The target is an N-acetyltransferase domain-containing protein from Aeromicrobium, possibly just one domain of it: MAEIVTDRPADRRFELHVDGVLAGYVDYRVSGSEYALPHTRVLDQFGGRGLGTVLVVGALEQIAEQGGQVLPYCSFVPWVMRDRPDLAALVPEARRAEFGL

The starting binder is an antibody Fv: VH: DVQLQESGPSLVKPSQTLSLTCSVTGDSISSTAWSWIRKFPGNRLEYMGYVLNPRDADYNPSLKSRISITRDTSKNQYYLDLNSVTTEDTATYYCANYDLDYWGQGTLVTVSA VL: DIVLTQSPATLSVTPGNSVSLSCRASQSVEPFLHWYQQKSHESPRLLIKFASTRASGIPSRFSGSGSGTDFTLSINSVETEDFGMYFCQQDKSVVDTFGGGTKLEIK

Modelled complex:
């Protein structure tokens, strides 16, 4: 079993597990349907494998499925979004320039 | 290398607002969230909260009614305001990044009449 | 809030000997448990992240272990510069918390 992104609302983060082992996470603070994303982390032993993108895309797709919006304060998230206009659309239009989108 | 430096008054009177500045060098204040932590006499540490931008901060519930953490990207600084202080707010105040792996040197603030 | 209980409160050791410091969480925090050192008149310094990973620049005599609610910081062959306070910290929950600390002192 491979790469699974799971929402952990009690801990306010999305977690990536690789074969059941925590590989990374995206912290969030949610108000209503708006997710502020202050921090993205891939644990050292999982670095260099493109897992940060897997994590971020997985988290953003789950937020989109809920009809949520995103404030991507962690710079890795906008970096991922620049290649994914469908995910960049999760950022409120009035705020996109603030994140370089 | 990221460096953080606290500044502000060392003495504040009860009922006043404690205001501190953290100056960040070696990284943009916009790159991540930034935290305030304090250490009481007796070596007890308390996480106070963090700021993402002026409109988005998250606070320790124990301080929620009295605390504000803000930032100024043009100065690469962020700030702590703690209202209505009492002598129990006497502590060494530290600024730090979100992951708490870069800390300022700390500044002792005494609340005394 | 997740309470972190550190023991012992004070640990006296002769340089060259090895010690273990305990941190117990009121609920599982694995792997979101970190260890800090704070010497007199200094800011806290990250030693161990995620229970067992040494932070950059930390000597190999420091190691972390544990799972679930029970965590240990081990210092193999204590050196004179190691004396000071040691804190555990968790960031699993919304409100980060610190343990009460263990003072490592010369005996």
């Amino acid at each position: 079993m491979a790469e699974i992104v799971t929402d952990r609302p009690a801990d306010r983060r999305f977690e990536l597990h690789v074969d059941g082992v925590l590989a990374g996470y995206v912290d969030y603070r949610v108000s209503g349907s708006e997710y502020a994303l202050p921090h993205t982390r891939v644990l050292d032993q999982f670095g260099g494998r493109g897992l940060g993108t897997v994590l971020v895309v997985g988290a953003l797709e789950q937020i989109a499925e809920q009809g949520g919006q995103v404030l991507p304060y962690c710079s890795f998230v906008p970096w991922v979004m620049r290649d994914r206009p469908d995910l960049a659309a999760l950022v409120p239009e009035a705020r996109r320039a603030e994140f370089g989108l | 290398d990221v460096q953080l430096q606290e500044s502000g008054p060392s003495l504040v009177k009860p009922s006043q607002t404690l205001s501190l500045t953290c100056s960040v060098t070696g990284d943009s204040i916009s790159s991540t969230a930034w935290s305030w932590i304090r250490k009481f006499p007796g070596n007890r540490l308390e996480y106070m909260g963090y700021v993402l931008n002026p409109r988005d901060a998250d606070y320790n519930p124990s301080l929620k009614s009295r605390i504000s953490i803000t930032r100024d990207t043009s100065k690469n600084q962020y700030y702590l305001d703690l209202n209505s202080v009492t002598t129990e707010d006497t502590a060494t105040y530290y600024c730090a990044n979100y992951d708490l792996d870069y800390w300022g040197q700390g500044t002792l603030v005494t609340v005394s009449a | 809030d997740i309470v972190l209980t550190q023991s012992p409160a004070t640990l006296s050791v002769t340089p060259g000997n090895s010690v273990s410091l305990s941190c117990r969480a009121s609920q599982s925090v694995e792997p979101f448990l970190h260890w800090y050192q704070q010497k007199s008149h200094e800011s806290p310094r990250l030693l161990i992240k995620f229970a067992s990973t040494r932070a950059s620049g930390i000597p190999s005599r420091f190691s972390g272990s544990g799972s679930g609610t029970d965590f240990t910081l081990s210092i193999n062959s204590v050196e004179t510069e190691d004396f000071g306070m040691y804190f555990c910290q968790q960031d699993k929950s919304v409100v980060d918390t610190f343990g009460g600390g263990t003072k490592l002192e010369i005996k």

Structures and outcomes here are all computer predictions, not measurements. Binder residues are marked HC (heavy chain) or LC (light chain); unmarked residues belong to the target. Numbering runs sequentially along each chain, without an antibody scheme.

At the start, HC CDR-H2 rests on target loop residues P38 and Y73 and forms salt bridges with R12 and R29. CDR-H3 meets strand residues D27, H39 and R41. The LC covers L22, Y25 and L43 and reaches D11, R12, R13 and D44. Each variant is built on and compared with the reference, the best design so far.

## Variant 1

Problem: HC Y98 in CDR-H3 hydrogen-bonds to D27 and lies against H39. What happens to binding with Y to W at position 98?

Solution: Binding probably deteriorates sharply, and no reliable pose emerges. The bulkier indole presumably cannot reproduce tyrosine's fit and hydroxyl bond.

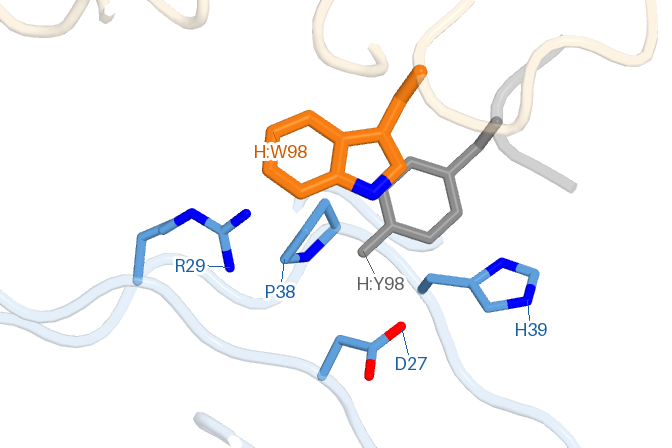
HC Y to W at position 98 near D27 and H39, with the old side chain gray, the new one orange and target residues blue. Here and below, any dashes link polar atoms that lie close in one sampled model; only those that persist from model to model count as bonds in the text.

## Variant 2

Problem: HC D56 in CDR-H2 touches and hydrogen-bonds to Y73. True or false: D to Y at position 56 would cost some binding.

Solution: True, predicted binding falls. The tyrosine settles against R29 and A36, and HC Y50 gains a hydrogen bond to R29, but these apparently fail to compensate for leaving Y73.

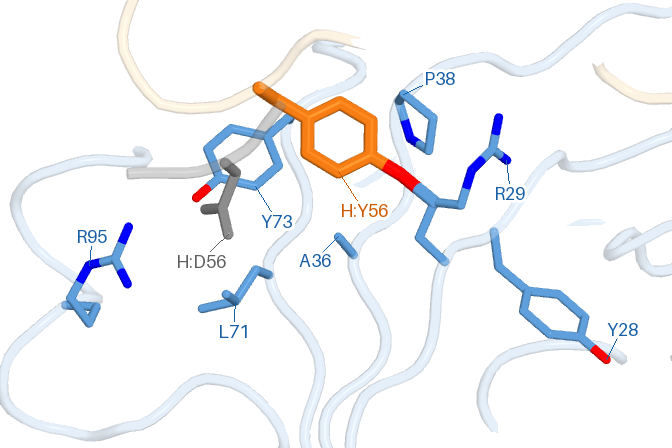
HC D to Y at position 56, with R29, A36 and Y73.

## Variant 3

Problem: HC N53 in CDR-H2 also touches and hydrogen-bonds to Y73. If I introduce N to M at position 53, does binding go down?

Solution: Yes, it is predicted to drop steeply, leaving the pose uncertain. A long, nonpolar side chain may fit poorly beside Y73.

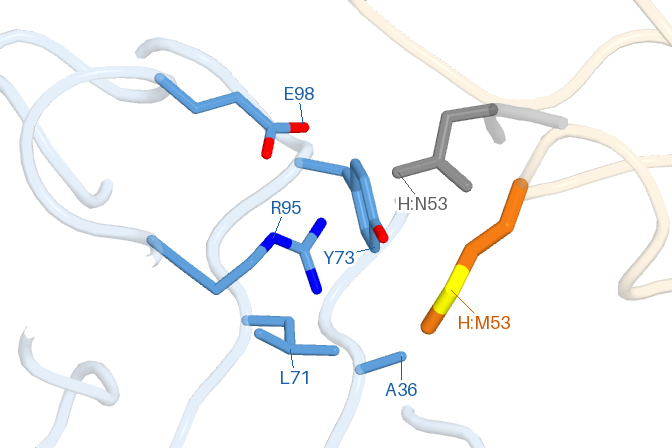
HC N to M at position 53, near Y73, R95 and E98.

## Variant 4

Problem: HC Y50 grazes R29 and P38, HC L52 packs against P38 and Y73, and HC Y98 bonds to D27. Classify the combined effect on binding of Y to L at position 50, L to V at 52 and Y to F at 98.

Solution: Greatly decreased, in the prediction, with no dependable pose. Two side chains shrink and the hydroxyl that meets D27 disappears, but their effects cannot be separated.

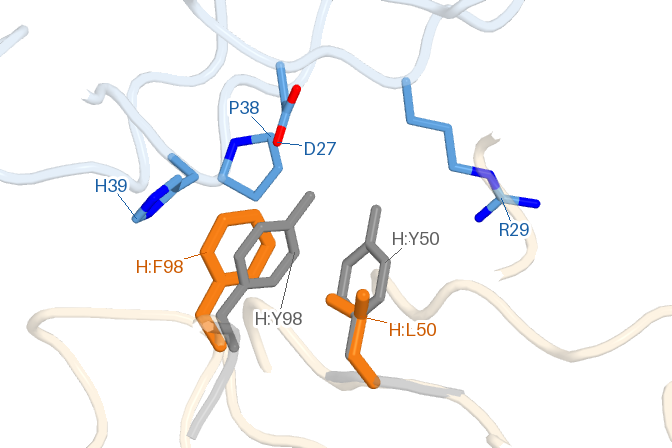
HC Y to F at position 98 and Y to L at 50, overlaid on the earlier pose, with D27, R29, P38 and H39.

## Variant 5

Problem: HC Y50 in CDR-H2 only brushes R29 and P38. What happens with Y to F at position 50 alone?

Solution: Binding probably deteriorates. The phenylalanine makes no lasting contact, and HC D56 stops packing against Y73. The hydroxyl may help position the loop despite its slight direct contact.

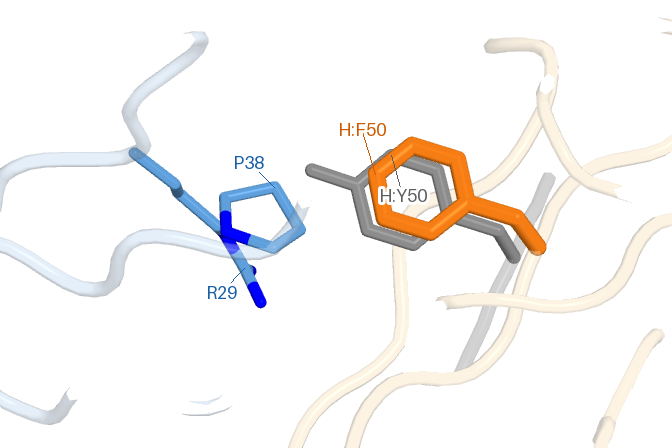
HC Y to F at position 50, with R29 and P38.

## Variant 6

Problem: HC S31 in CDR-H1 skims S75, while LC F50 in CDR-L2 sits against Y25, R41 and L43. True or false: S to Y at HC position 31 plus F to Y at LC position 50 would cost binding.

Solution: True, much of the predicted binding is lost, along with any clear pose. Added bulk near S75 or a hydroxyl in the LC packing patch could be responsible.

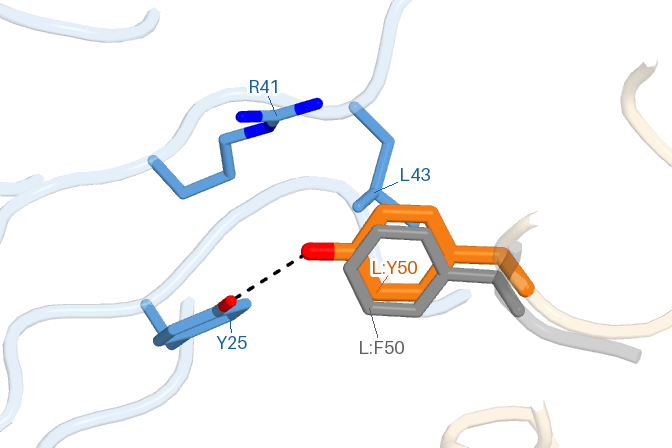
LC F to Y at position 50, with Y25, R41 and L43.

## Variant 7

Problem: HC N53 still bonds to and rests against Y73. If I introduce N to S at position 53, does binding go down?

Solution: No, predicted binding goes up, and this becomes the reference. Serine keeps both interactions with Y73, and HC D99 now packs against H39. Taken with the methionine result, this suggests a place for a small polar side chain.

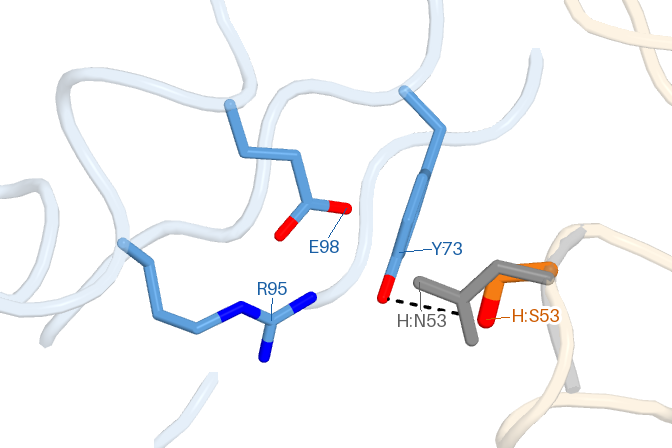
HC N to S at position 53, with Y73, R95 and E98.

## Variant 8

Problem: LC D91 in CDR-L3 makes a backbone hydrogen bond with R13. Classify the effect of D to E at position 91.

Solution: Predicted binding is decreased. Glutamate reaches Y25 for a hydrogen bond and R41 for a salt bridge, but LC positions 91 and 92 lose their backbone bonds with R13, and both chains lose contacts with R12. The longer side chain seems to pull the loop from its seat.

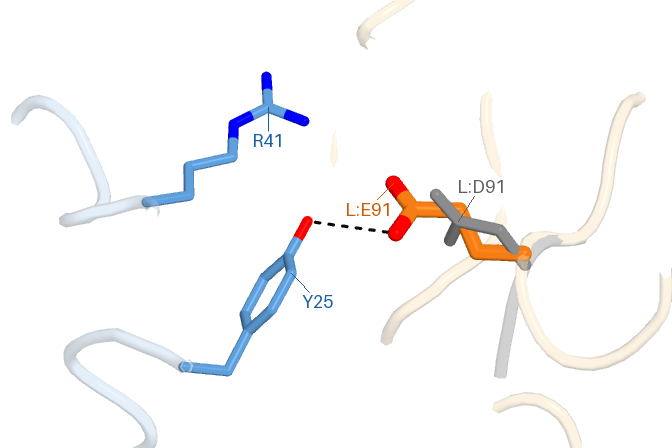
LC D to E at position 91, with Y25 and R41.

## Variant 9

Problem: HC D58 in CDR-H2 pairs with R12 and touches R29; LC P31 in CDR-L1 rests on L22. What happens with D to T at HC position 58 and P to L at LC position 31?

Solution: Binding probably deteriorates severely, and the pose is unresolved. Removing an acid between arginines or loosening a proline-stiffened loop could each explain it.

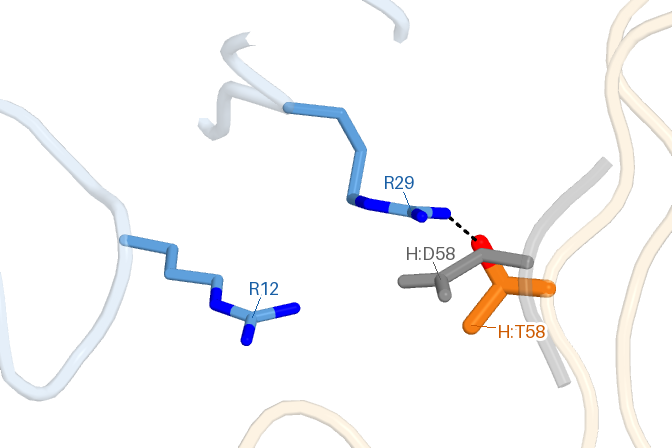
HC D to T at position 58, with R12 and R29.

## Variant 10

Problem: HC S31 now makes only glancing contact with Y73. True or false: S to R at position 31 would cost binding.

Solution: False; predicted binding is about the same, and the reference stays. Arginine merely brushes Y73 and S75, apparently finding no partner for its charge.

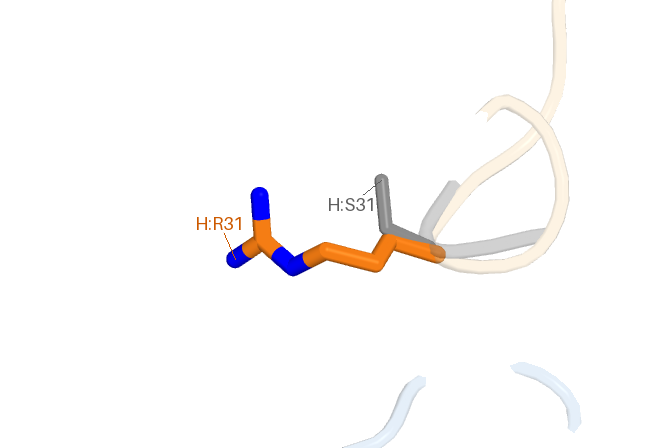
HC S to R at position 31, with no target residue near enough to draw.

## Variant 11

Problem: HC L52 packs against P38 and Y73. LC K92 in CDR-L3 has a salt bridge with D11 and a backbone bond with R13. If I introduce L to I at HC position 52 and K to R at LC position 92, does binding go down?

Solution: No, it is predicted to rise, and both changes carry forward. Isoleucine keeps the same partners. Arginine keeps lysine's bonds and adds a salt bridge with E15, despite nearby positive R8 and R13. That bridge may help, although neither change is tested alone.

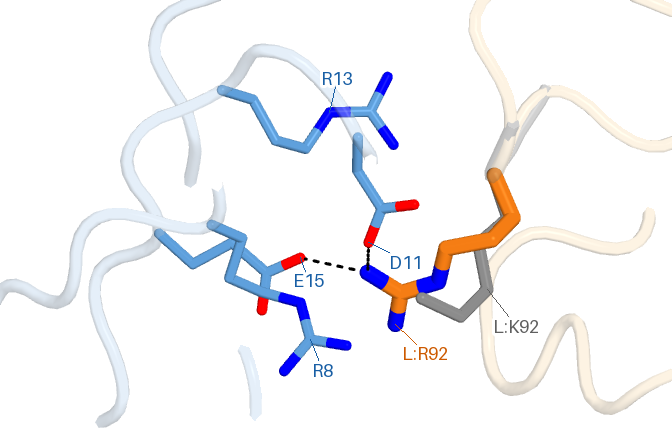
LC K to R at position 92, with R8, D11, R13 and E15.

## Variant 12

Problem: LC F32 in CDR-L1 lies across R13, L22 and Y25. Classify the effect of F to L at position 32.

Solution: Strongly decreased, by prediction. Leucine retains L22 and Y25 but misses R13, and HC packing on P38 and H39 weakens. A broad aromatic face probably spans this patch better.

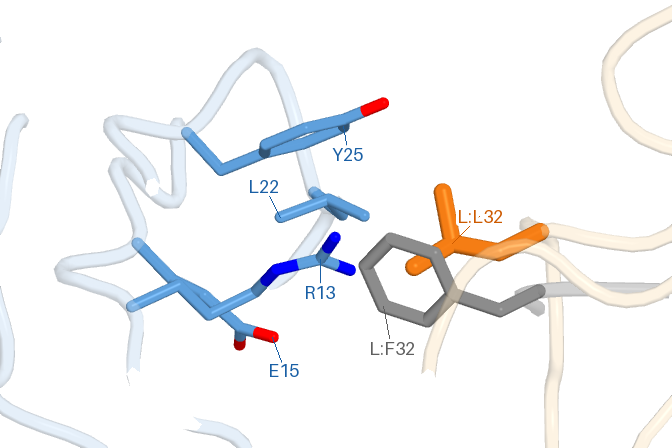
LC F to L at position 32, with R13, L22 and Y25.

## Variant 13

Problem: HC A57 in CDR-H2 makes little contact beyond grazing R29. What happens with A to Q at position 57?

Solution: Binding probably deteriorates greatly, with no trustworthy pose. So faint a contact does not explain the loss; the loop's shape may be disturbed.

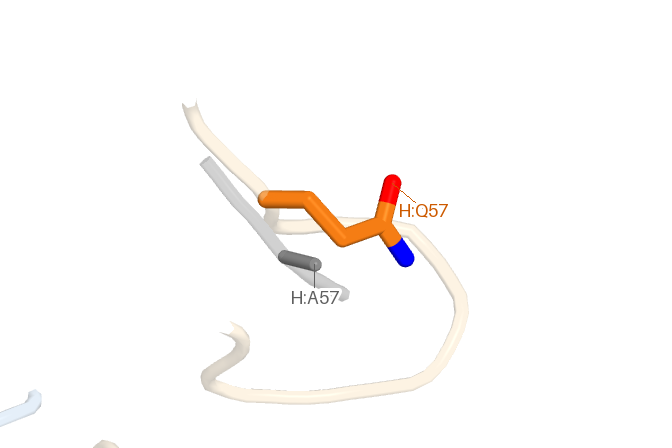
HC A to Q at position 57, with no target residue within drawing range.

## Variant 14

Problem: HC Y98 hydrogen-bonds to D27 and packs against both D27 and H39. True or false: Y to N at position 98 would cost binding.

Solution: True, the predicted loss is large and the pose uncertain. Asparagine can hydrogen-bond, but probably lacks the reach and ring surface to replace tyrosine.

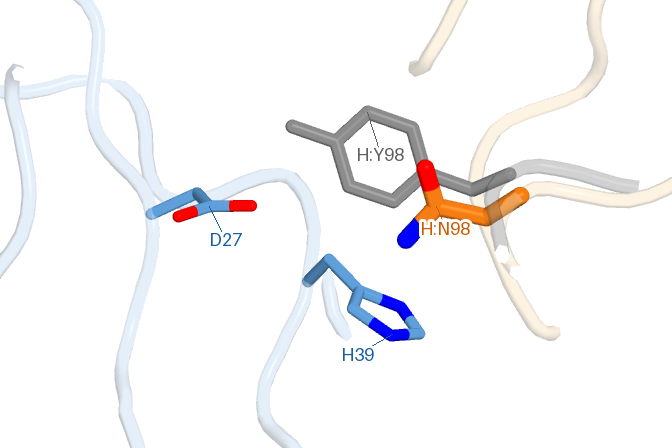
HC Y to N at position 98, overlaid on the earlier pose, with D27 and H39.

## Variant 15

Problem: HC D56 now forms a salt bridge with R29 and a hydrogen bond with Y73. If I introduce D to F at position 56, does binding go down?

Solution: No, modelled binding goes up, giving a new reference. The ring nestles against the target's R29, S31, A36 and L71, and HC R55 gains a salt bridge with E34. Nonpolar packing seems to outweigh the lost bonds. Tyrosine's earlier setback may reflect its hydroxyl or the different reference it was built on.

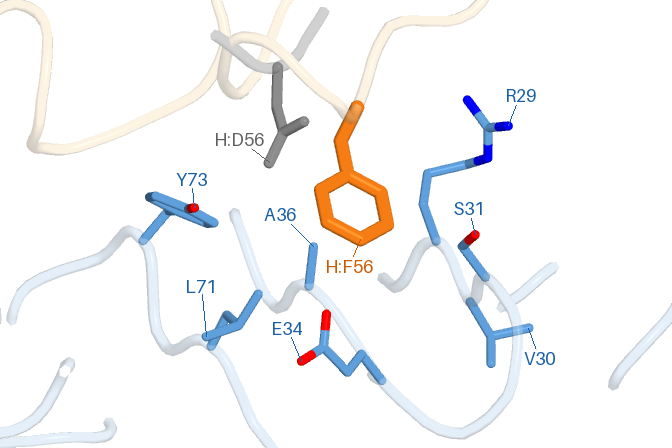
HC D to F at position 56, with the target's R29, S31, A36 and L71.

## Variant 16

Problem: HC S30 in CDR-H1 lightly touches Y73 and C74. Classify the effect of S to R at position 30.

Solution: Essentially unchanged in the model, so the reference stays. Arginine only skims Y73, suggesting that this position lies at the interface's rim.

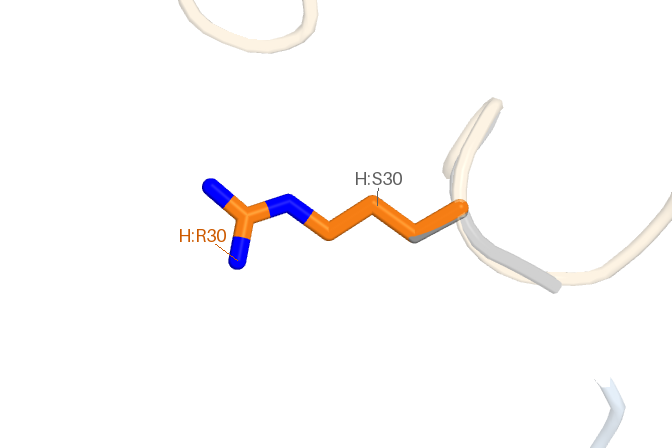
HC S to R at position 30, with no target residue close enough to show.

## Variant 17

Problem: HC S31 brushes P38 and Y73 through S75. HC R55 pairs with E34 but sits near positive R95. LC V94 rests on R12. What happens with S to G at HC position 31, R to D at HC 55 and V to Q at LC 94?

Solution: Binding probably improves, and all three changes join the reference. Glycine bonds backbone to backbone with S75. Aspartate pairs with R95 and hydrogen-bonds to Y73, though it lies near negative E98 and HC S53 loses its own Y73 bond. Glutamine keeps R12 and hydrogen-bonds to the backbone of D11, R12 and Y28. Any of these could contribute.

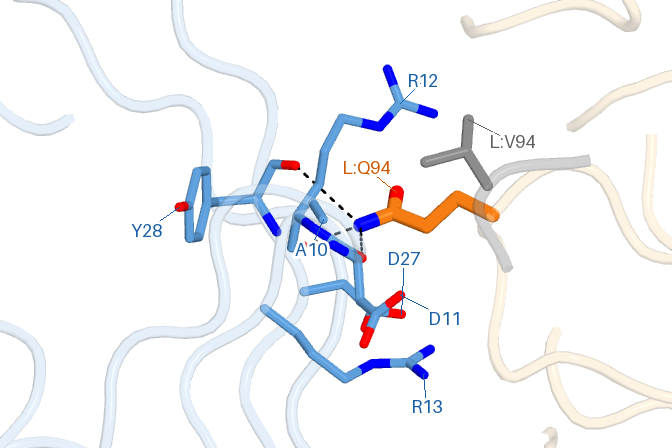
LC V to Q at position 94, with D11, R12 and Y28.

## Variant 18

Problem: HC Y98 still bonds to D27 and leans on H39. True or false: Y to G at position 98 would cost binding.

Solution: True, predicted binding is lost, and the reference stays. Glycine makes no stable contact, consistent with this site favoring tyrosine's ring and hydroxyl. The contacts do not explain why the loss is milder than with tryptophan or asparagine.

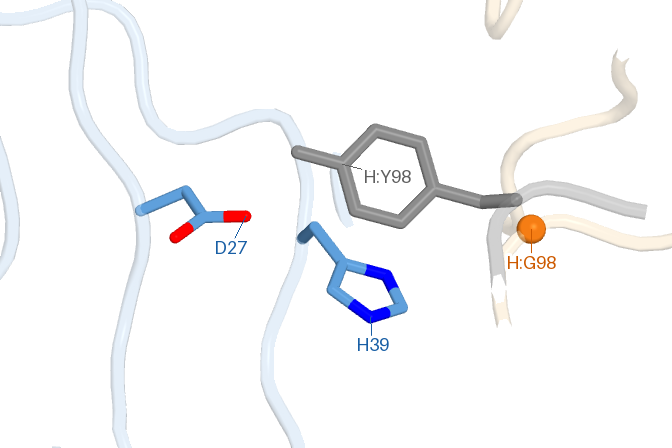
HC Y to G at position 98, with D27 and H39.

## What the target favors

The best design is variant 17, with a confidently modelled interface and predicted binding far better than the start: VH: DVQLQESGPSLVKPSQTLSLTCSVTGDSISGTAWSWIRKFPGNRLEYMGYVISPDFADYNPSLKSRISITRDTSKNQYYLDLNSVTTEDTATYYCANYDLDYWGQGTLVTVSA VL: DIVLTQSPATLSVTPGNSVSLSCRASQSVEPFLHWYQQKSHESPRLLIKFASTRASGIPSRFSGSGSGTDFTLSINSVETEDFGMYFCQQDRSQVDTFGGGTKLEIK

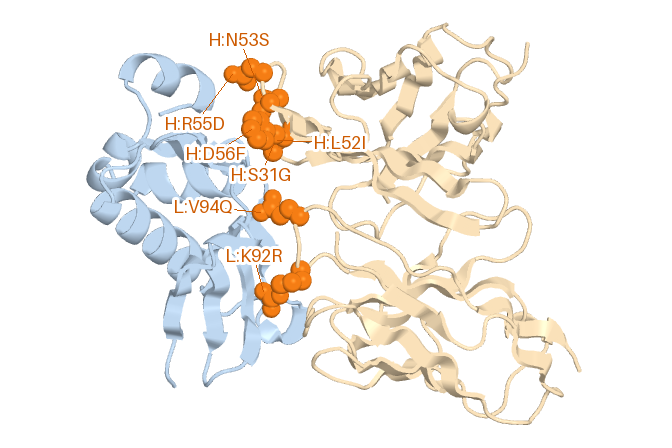
The final complex, with the target pale blue, the binder pale orange and side chains that differ from the start as orange spheres.

The predictions favor an interface built around aromatic side chains: HC Y98 at D27 and H39, LC F32 across R13, L22 and Y25, and HC F56 between R29, A36, P38 and Y73. Nearby, they favor tyrosine at HC 50 and small residues at HC 53 and 57. HC I52 and LC F50 supply further packing.

Charge pairing surrounds these contacts in the model. HC D55, D58 and D99 meet R95, R29 and R41, while LC R92 meets D11 and E15. HC G31 and LC Q94 bond to the target's backbone. Support for HC G31, I52 and D55 and for LC R92 and Q94 comes only from combined changes.

The predictions argue against replacing HC Y98, shrinking LC F32, removing the hydroxyl of HC Y50, or lengthening HC 53, HC 57 or LC 91. Arginine at HC 30 or 31 brings no expected gain.